How do you cover a mostly helical surface where exposed hydrophobic side chains sit among acidic and basic ones? That is the problem posed by this site on NifW, the nitrogenase-stabilizing/protective protein of Gloeothece citriformis: a binder has to bury the greasy parts without stranding the charges.

Target: MMTTAKTFAEFKTLTDTEDYLQFFGIAYDQGFVNVNRLHILKQFSKLIEEVDAAFPTLSETEKLEKYGQAFEEAYELFKTSSPLETKLFKVFQEKPKDVVFLKDLTK

Starting antibody Fv: VH: QVQLQESGAGLVKPSETLSLTCGVAGGSLSSSYLSWIRQPPGKGLEWIGEIYYTGSTYYNPSLKSRVTISVDTSKSQFSLKLSSVTAADTAVYYCARLVVDLMENLTEEYWGQGTLVTVSS VL: DIQMTQSPSILSASVGDRVTITCRASQSDNYIYAWYQQKPGKAPTLVIYDIFSSVSGVPSRFSGTESGTEFTLTISSLQPDDFATYYCQQHYGDTRTFGQGTKLEIK

All structures and binding effects here are computed, not measured. Numbering runs sequentially along each chain. Antibody residues are marked heavy or light, and unmarked residues are NifW's. Each mutant is built on and compared with the baseline, the best design so far.

The first mutant changes heavy serine 31 to aspartate, light tyrosine 31 to phenylalanine and light isoleucine 51 to leucine. The serine hydrogen-bonds to Thr15 and Asp16, the tyrosine's backbone bonds to Lys42, and the isoleucine rests against Leu38 and Lys42. For this binder, the combination is predicted to hinder binding. The backbone bond survives and light Leu51 trades Leu38 for Leu41. Heavy Asp31 replaces a hydrogen bond to Asp16 with a like charge, a plausible cost.

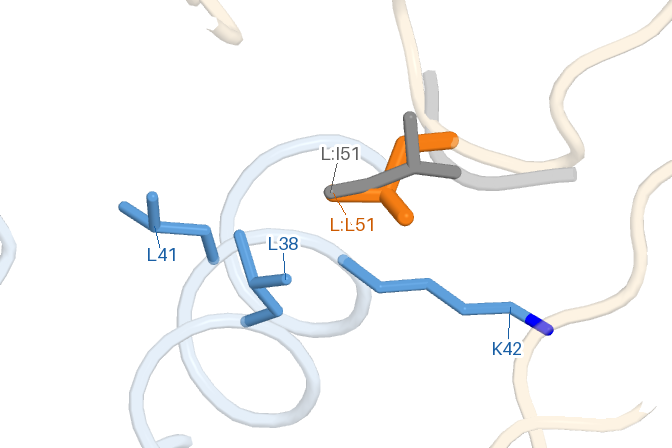
Light isoleucine 51 to leucine beside Leu38, Leu41 and Lys42, with the old side chain gray, the new orange and the target blue. Throughout, dashed lines are the polar contacts of just the one model drawn; the text follows the consensus of the predictions, so the two can differ.

Next come heavy serine 31 to glycine, heavy asparagine 105 to glycine and light histidine 91 to tyrosine. The serine holds Thr15 and Asp16, the asparagine has no steady partner, and the histidine lies against His39. Against the target, this mutant is predicted to perform worse than the baseline. Light Tyr91 keeps His39 and adds Leu38, but heavy Gly31 has no hydroxyl, so the missing hydrogen bonds may be responsible.

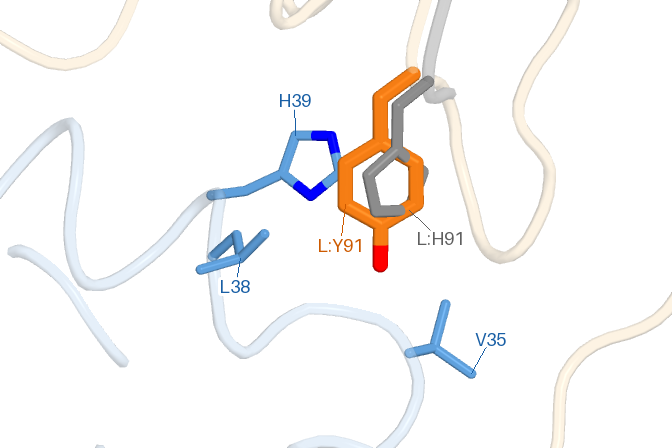
Light histidine 91 to tyrosine near Val35, Leu38 and His39.

Now take light phenylalanine 52 to asparagine with light glycine 93 to lysine. The ring sits on Ser45, while the glycine grazes Val35 and His39. Predicted recognition of the target is probably poorer. Light Asn52 loses contact, light Lys93 adds none, and the pose shifts. Contacts lost on the heavy chain, with Thr15, Asp16 and Arg37, could be the reason.

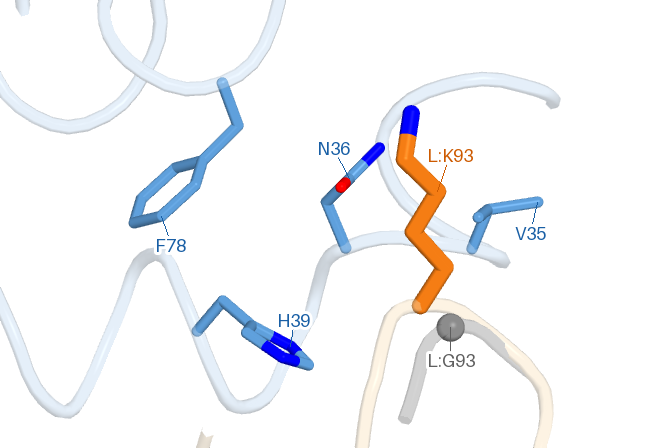
Light glycine 93 to lysine near Val35, Asn36 and His39.

Another mutant pairs heavy serine 31 to asparagine, at the Thr15 and Asp16 contact, with heavy leucine 102 to isoleucine, where leucine covers Tyr20, Phe44 and Ser45. Once these are made, the binder is expected to grip more loosely than the baseline. Heavy Ile102 meets Tyr20 and Leu41. Heavy Asn31 bonds only to Thr15, and heavy Tyr53 also releases Asp16, suggesting trouble around that carboxylate despite new contacts there.

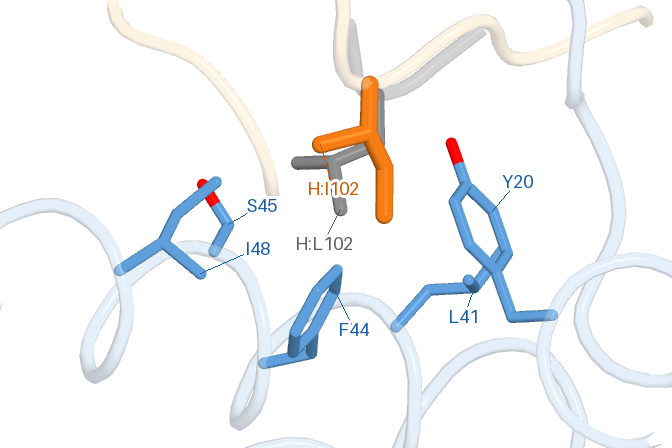
Heavy leucine 102 to isoleucine among Tyr20, Leu41, Phe44 and Ser45.

The binder is next changed by light isoleucine 32 to glutamine and light histidine 91 to asparagine. Both originals press against His39, and the isoleucine also covers Leu38. What follows for predicted binding is severe impairment. No reliable pose emerges, so one can only infer that polar amides suit this patch poorly.

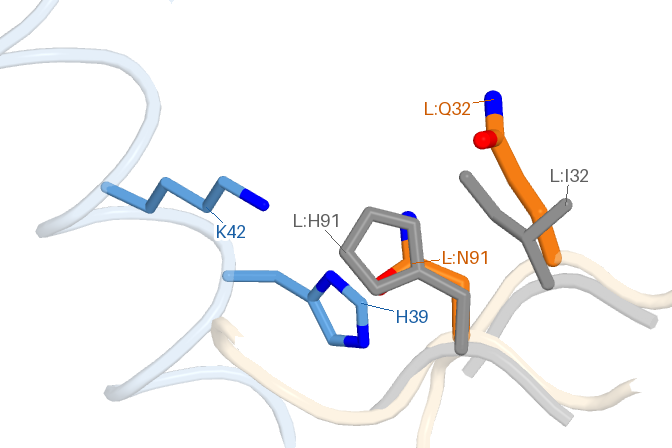
Light histidine 91 to asparagine and isoleucine 32 to glutamine with His39 and Lys42, the old binder overlaid on the new pose.

Consider light tyrosine 49 to valine plus light aspartate 50 to lysine. The framework tyrosine brushes Leu38, and the aspartate forms a salt bridge with Lys42. The model suggests that these leave affinity far lower than before. The pose is again uncertain. Charge reversal opposite Lys42 is the natural suspect, though the lost ring may contribute.

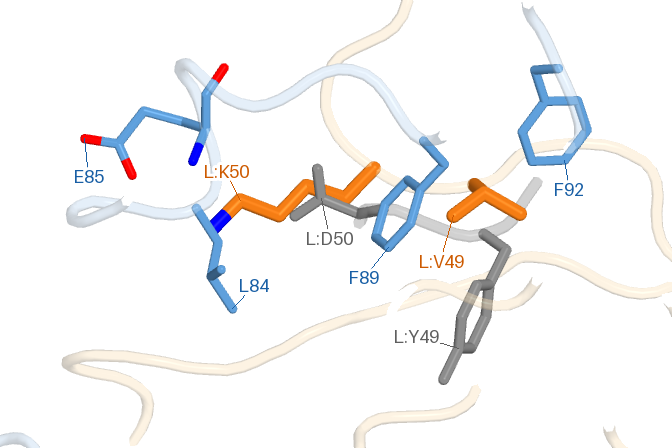
Light aspartate 50 to lysine and tyrosine 49 to valine with Leu84, Glu85, Phe89 and Phe92, the old binder overlaid on the new pose.

Heavy serine 31 to glycine and light histidine 91 to tyrosine now return by themselves, replacing partners of Thr15, Asp16 and His39. For this binder, the pair is predicted to hinder binding greatly. Heavy Gly31 merely skims Thr15, heavy Tyr52 loses Asp16 and Arg37, and light Tyr91 leans on Leu38, holding His39 only by its backbone bond. Both patches seem disturbed, but the contacts don't explain why also mutating heavy Asn105 softens the loss.

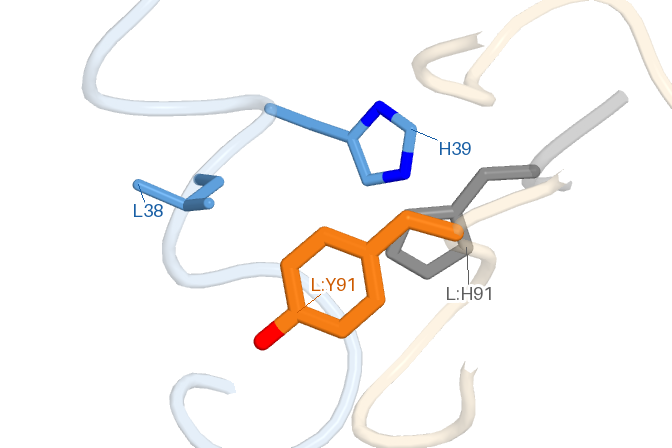
Light histidine 91 to tyrosine beside Leu38 and His39.

Another pairing joins heavy leucine 102 to isoleucine with light glycine 93 to lysine. The leucine touches Tyr20, Phe44 and Ser45; the glycine hardly reaches Val35 and His39. This mutant is predicted to perform better than the baseline, and both mutations carry forward. Heavy Ile102 sits against Tyr20 and Phe44, light Lys93 stays peripheral, and light Glu66 gains a salt bridge to Lys42. Isoleucine's branched shape may suit those rings, but each mutation also appears in a losing mutant, so neither earns sole credit.

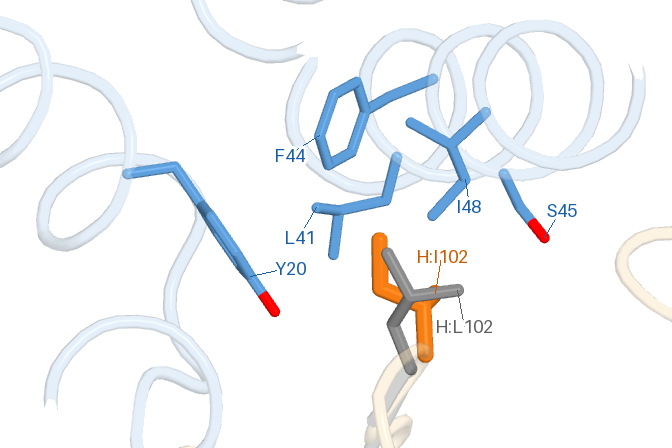
Heavy leucine 102 to isoleucine with Tyr20, Leu41, Phe44 and Ile48.

Next are heavy serine 32 to alanine and heavy aspartate 101 to asparagine. The serine has no stable contact, and the aspartate brushes Leu14 and Thr15. Modelled recognition is slightly better, so both stay. Their own contacts are unchanged, while heavy Tyr33 gains a hydrogen bond to Arg37 and the light Glu66 bridge disappears. Nothing here clearly explains the gain.

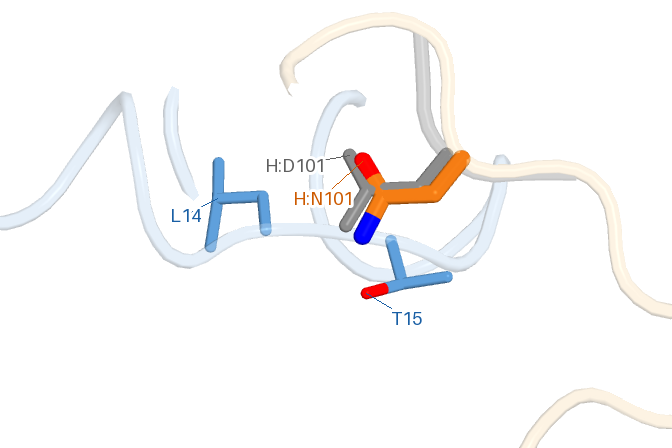
Heavy aspartate 101 to asparagine beside Leu14 and Thr15.

Then come heavy leucine 29 to isoleucine, heavy tyrosine 58 to leucine and light phenylalanine 52 to asparagine. The old leucine has no steady partner, the tyrosine hydrogen-bonds to Arg37 and Asn34's backbone, and the phenylalanine now only grazes Ser45. With these made, the binder is expected to grip more tightly, and all three join the baseline. Heavy Leu58 just reaches Asn34 and Val35, and the other two make no lasting contact. The contacts don't explain the improvement, but the tyrosine's bonds look dispensable.

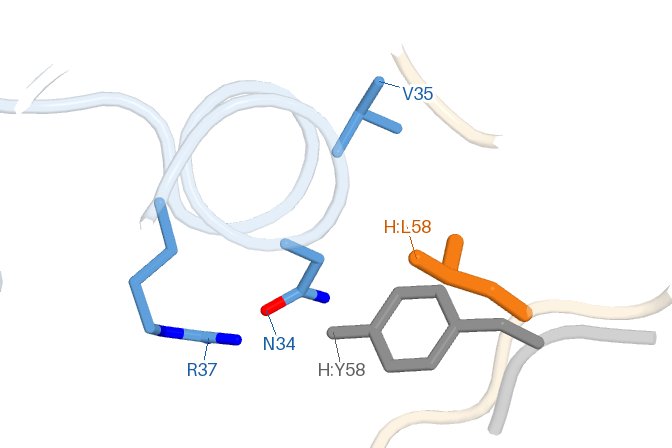
Heavy tyrosine 58 to leucine near Asn34, Val35 and Arg37.

The binder is now changed by heavy tyrosine 52 to leucine, heavy asparagine 101 to lysine and light isoleucine 51 to phenylalanine. The tyrosine bonds to Asp16 and leans on Arg37, the asparagine skims Leu14 and Thr15, and the isoleucine covers Leu38 and Lys42. What follows is a large predicted impairment. Light Phe51 adds Leu41, heavy Lys101 finds no partner and heavy Leu52 keeps Arg37. However, heavy positions 31, 52 and 53 all lose their bonds to Asp16, which a new one from heavy Tyr33 probably cannot offset.

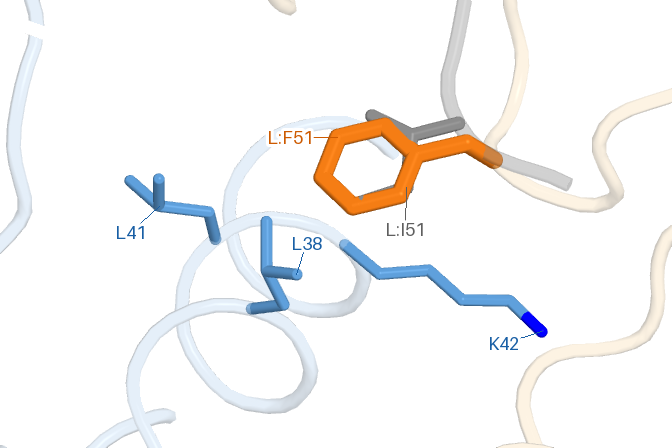
Light isoleucine 51 to phenylalanine beside Leu38, Leu41 and Lys42.

Take heavy alanine 32 to serine, heavy methionine 103 to glutamine and light lysine 93 to glycine. The alanine has no steady contact, the methionine lies on Phe11 and Lys12, and the lysine's backbone now bonds to His39. Predicted recognition is intact, and the baseline stays unchanged. Light Gly93 loses that bond, but heavy Gln103 preserves the packing and hydrogen-bonds to Tyr20 and Phe11's backbone. A polar side chain of similar length apparently serves here.

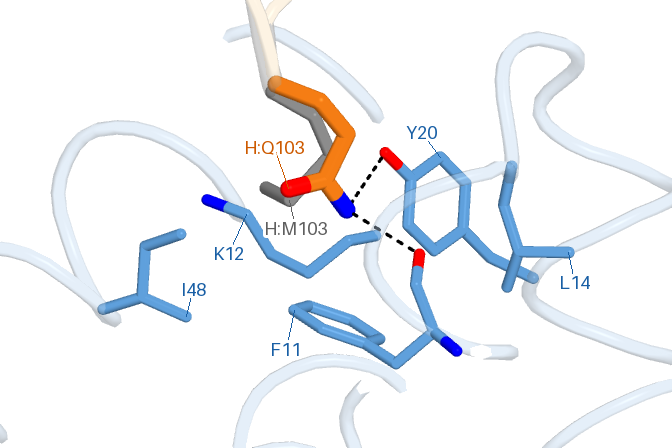
Heavy methionine 103 to glutamine near Phe11, Lys12 and Tyr20.

Heavy serine 31 to glutamate and heavy tyrosine 53 to asparagine both replace hydroxyls bonded to Asp16. Against the target, this mutant is computed to perform worse than the baseline. Heavy Glu31 bonds to Thr15 but approaches Asp19, and the shorter heavy Asn53 loses contact. Repulsion and lost hydrogen bonds may both contribute.

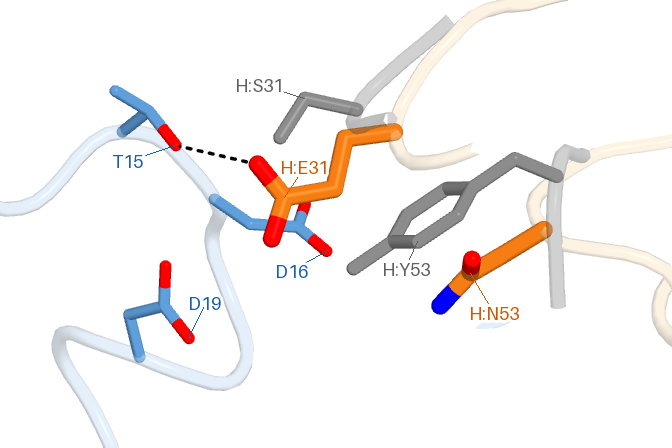
Heavy serine 31 to glutamate and tyrosine 53 to asparagine near Thr15, Asp16 and Asp19.

On the light chain, try aspartate 29 to phenylalanine, aspartate 50 to glutamate and histidine 91 to asparagine. The first engages Pro83 and Leu84's backbone, the second Lys42, and the third Leu38 and His39. Predicted recognition is much poorer. In a shifted pose, light Phe29 meets Ser81, light Glu50 bridges to Lys46 instead of Lys42, and light Asn91 scarcely reaches His39. Loosening several anchors together is the likely problem.

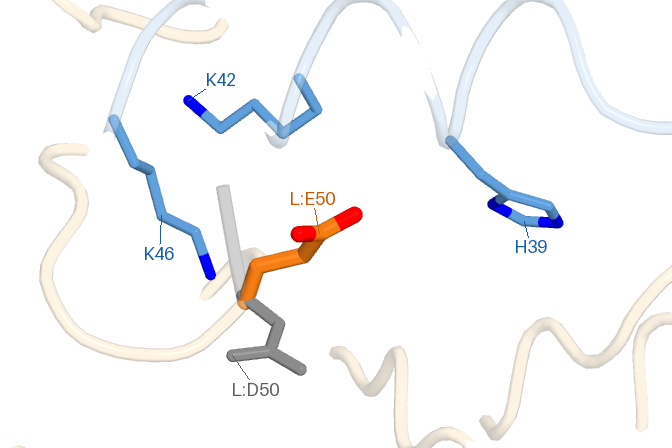
Light aspartate 50 to glutamate with His39, Lys42 and Lys46, the old binder overlaid on the new pose.

Now combine heavy serine 31 to lysine, light asparagine 30 to arginine and light isoleucine 51 to threonine. The serine touches Thr15 and Asp16, the asparagine Phe78, and the isoleucine Leu38 and Lys42. Once these are made, the expected grip is looser than the baseline's. Heavy Lys31 forms salt bridges with Asp16 and Asp19, and light Arg30 bonds to Thr80 and Ser82. Yet light Thr51 loses contact and heavy Tyr53 releases Asp16, so the new polar contacts apparently fail to repay the losses.

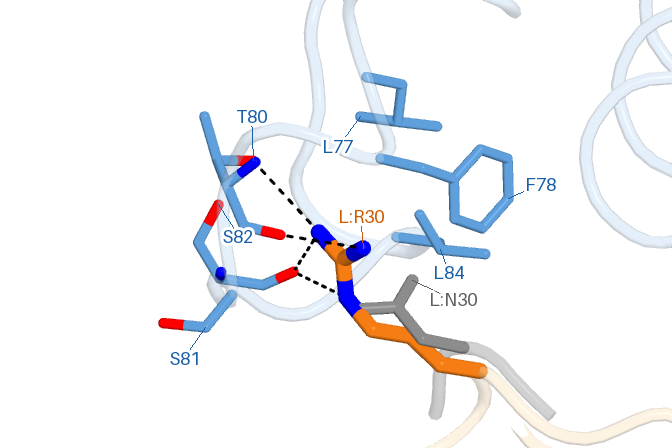
Light asparagine 30 to arginine near Phe78, Thr80, Ser82 and Leu84.

The best design, predicted to bind far better than the start, carries heavy Ile29, Ala32, Leu58, Asn101 and Ile102, plus light Asn52 and Lys93.

Its sequence: VH: QVQLQESGAGLVKPSETLSLTCGVAGGSISSAYLSWIRQPPGKGLEWIGEIYYTGSTLYNPSLKSRVTISVDTSKSQFSLKLSSVTAADTAVYYCARLVVNIMENLTEEYWGQGTLVTVSS VL: DIQMTQSPSILSASVGDRVTITCRASQSDNYIYAWYQQKPGKAPTLVIYDINSSVSGVPSRFSGTESGTEFTLTISSLQPDDFATYYCQQHYKDTRTFGQGTKLEIK

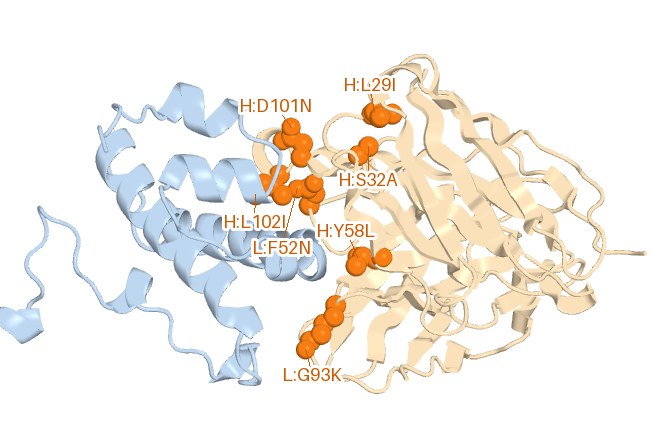
The final complex, with the target pale blue, the binder pale orange and the mutated side chains as orange spheres.

So what does NifW want? The predictions favor hydroxyls around Asp16, from heavy Ser31, Tyr52 and Tyr53. They favor aliphatic packing from heavy Ile102 on Tyr20, Leu41 and Phe44, and from heavy Val100, light Ile32 and light Ile51 around Leu38. Keep light His91 against His39 and the short acidic light Asp50 opposite Lys42. Heavy positions 58 and 103 look more forgiving.

They disfavor acids at heavy position 31, a positive charge at light position 50, and polar replacements for light Ile32 or Ile51. Because the mutations come in groups, treat each single-position preference as an inference.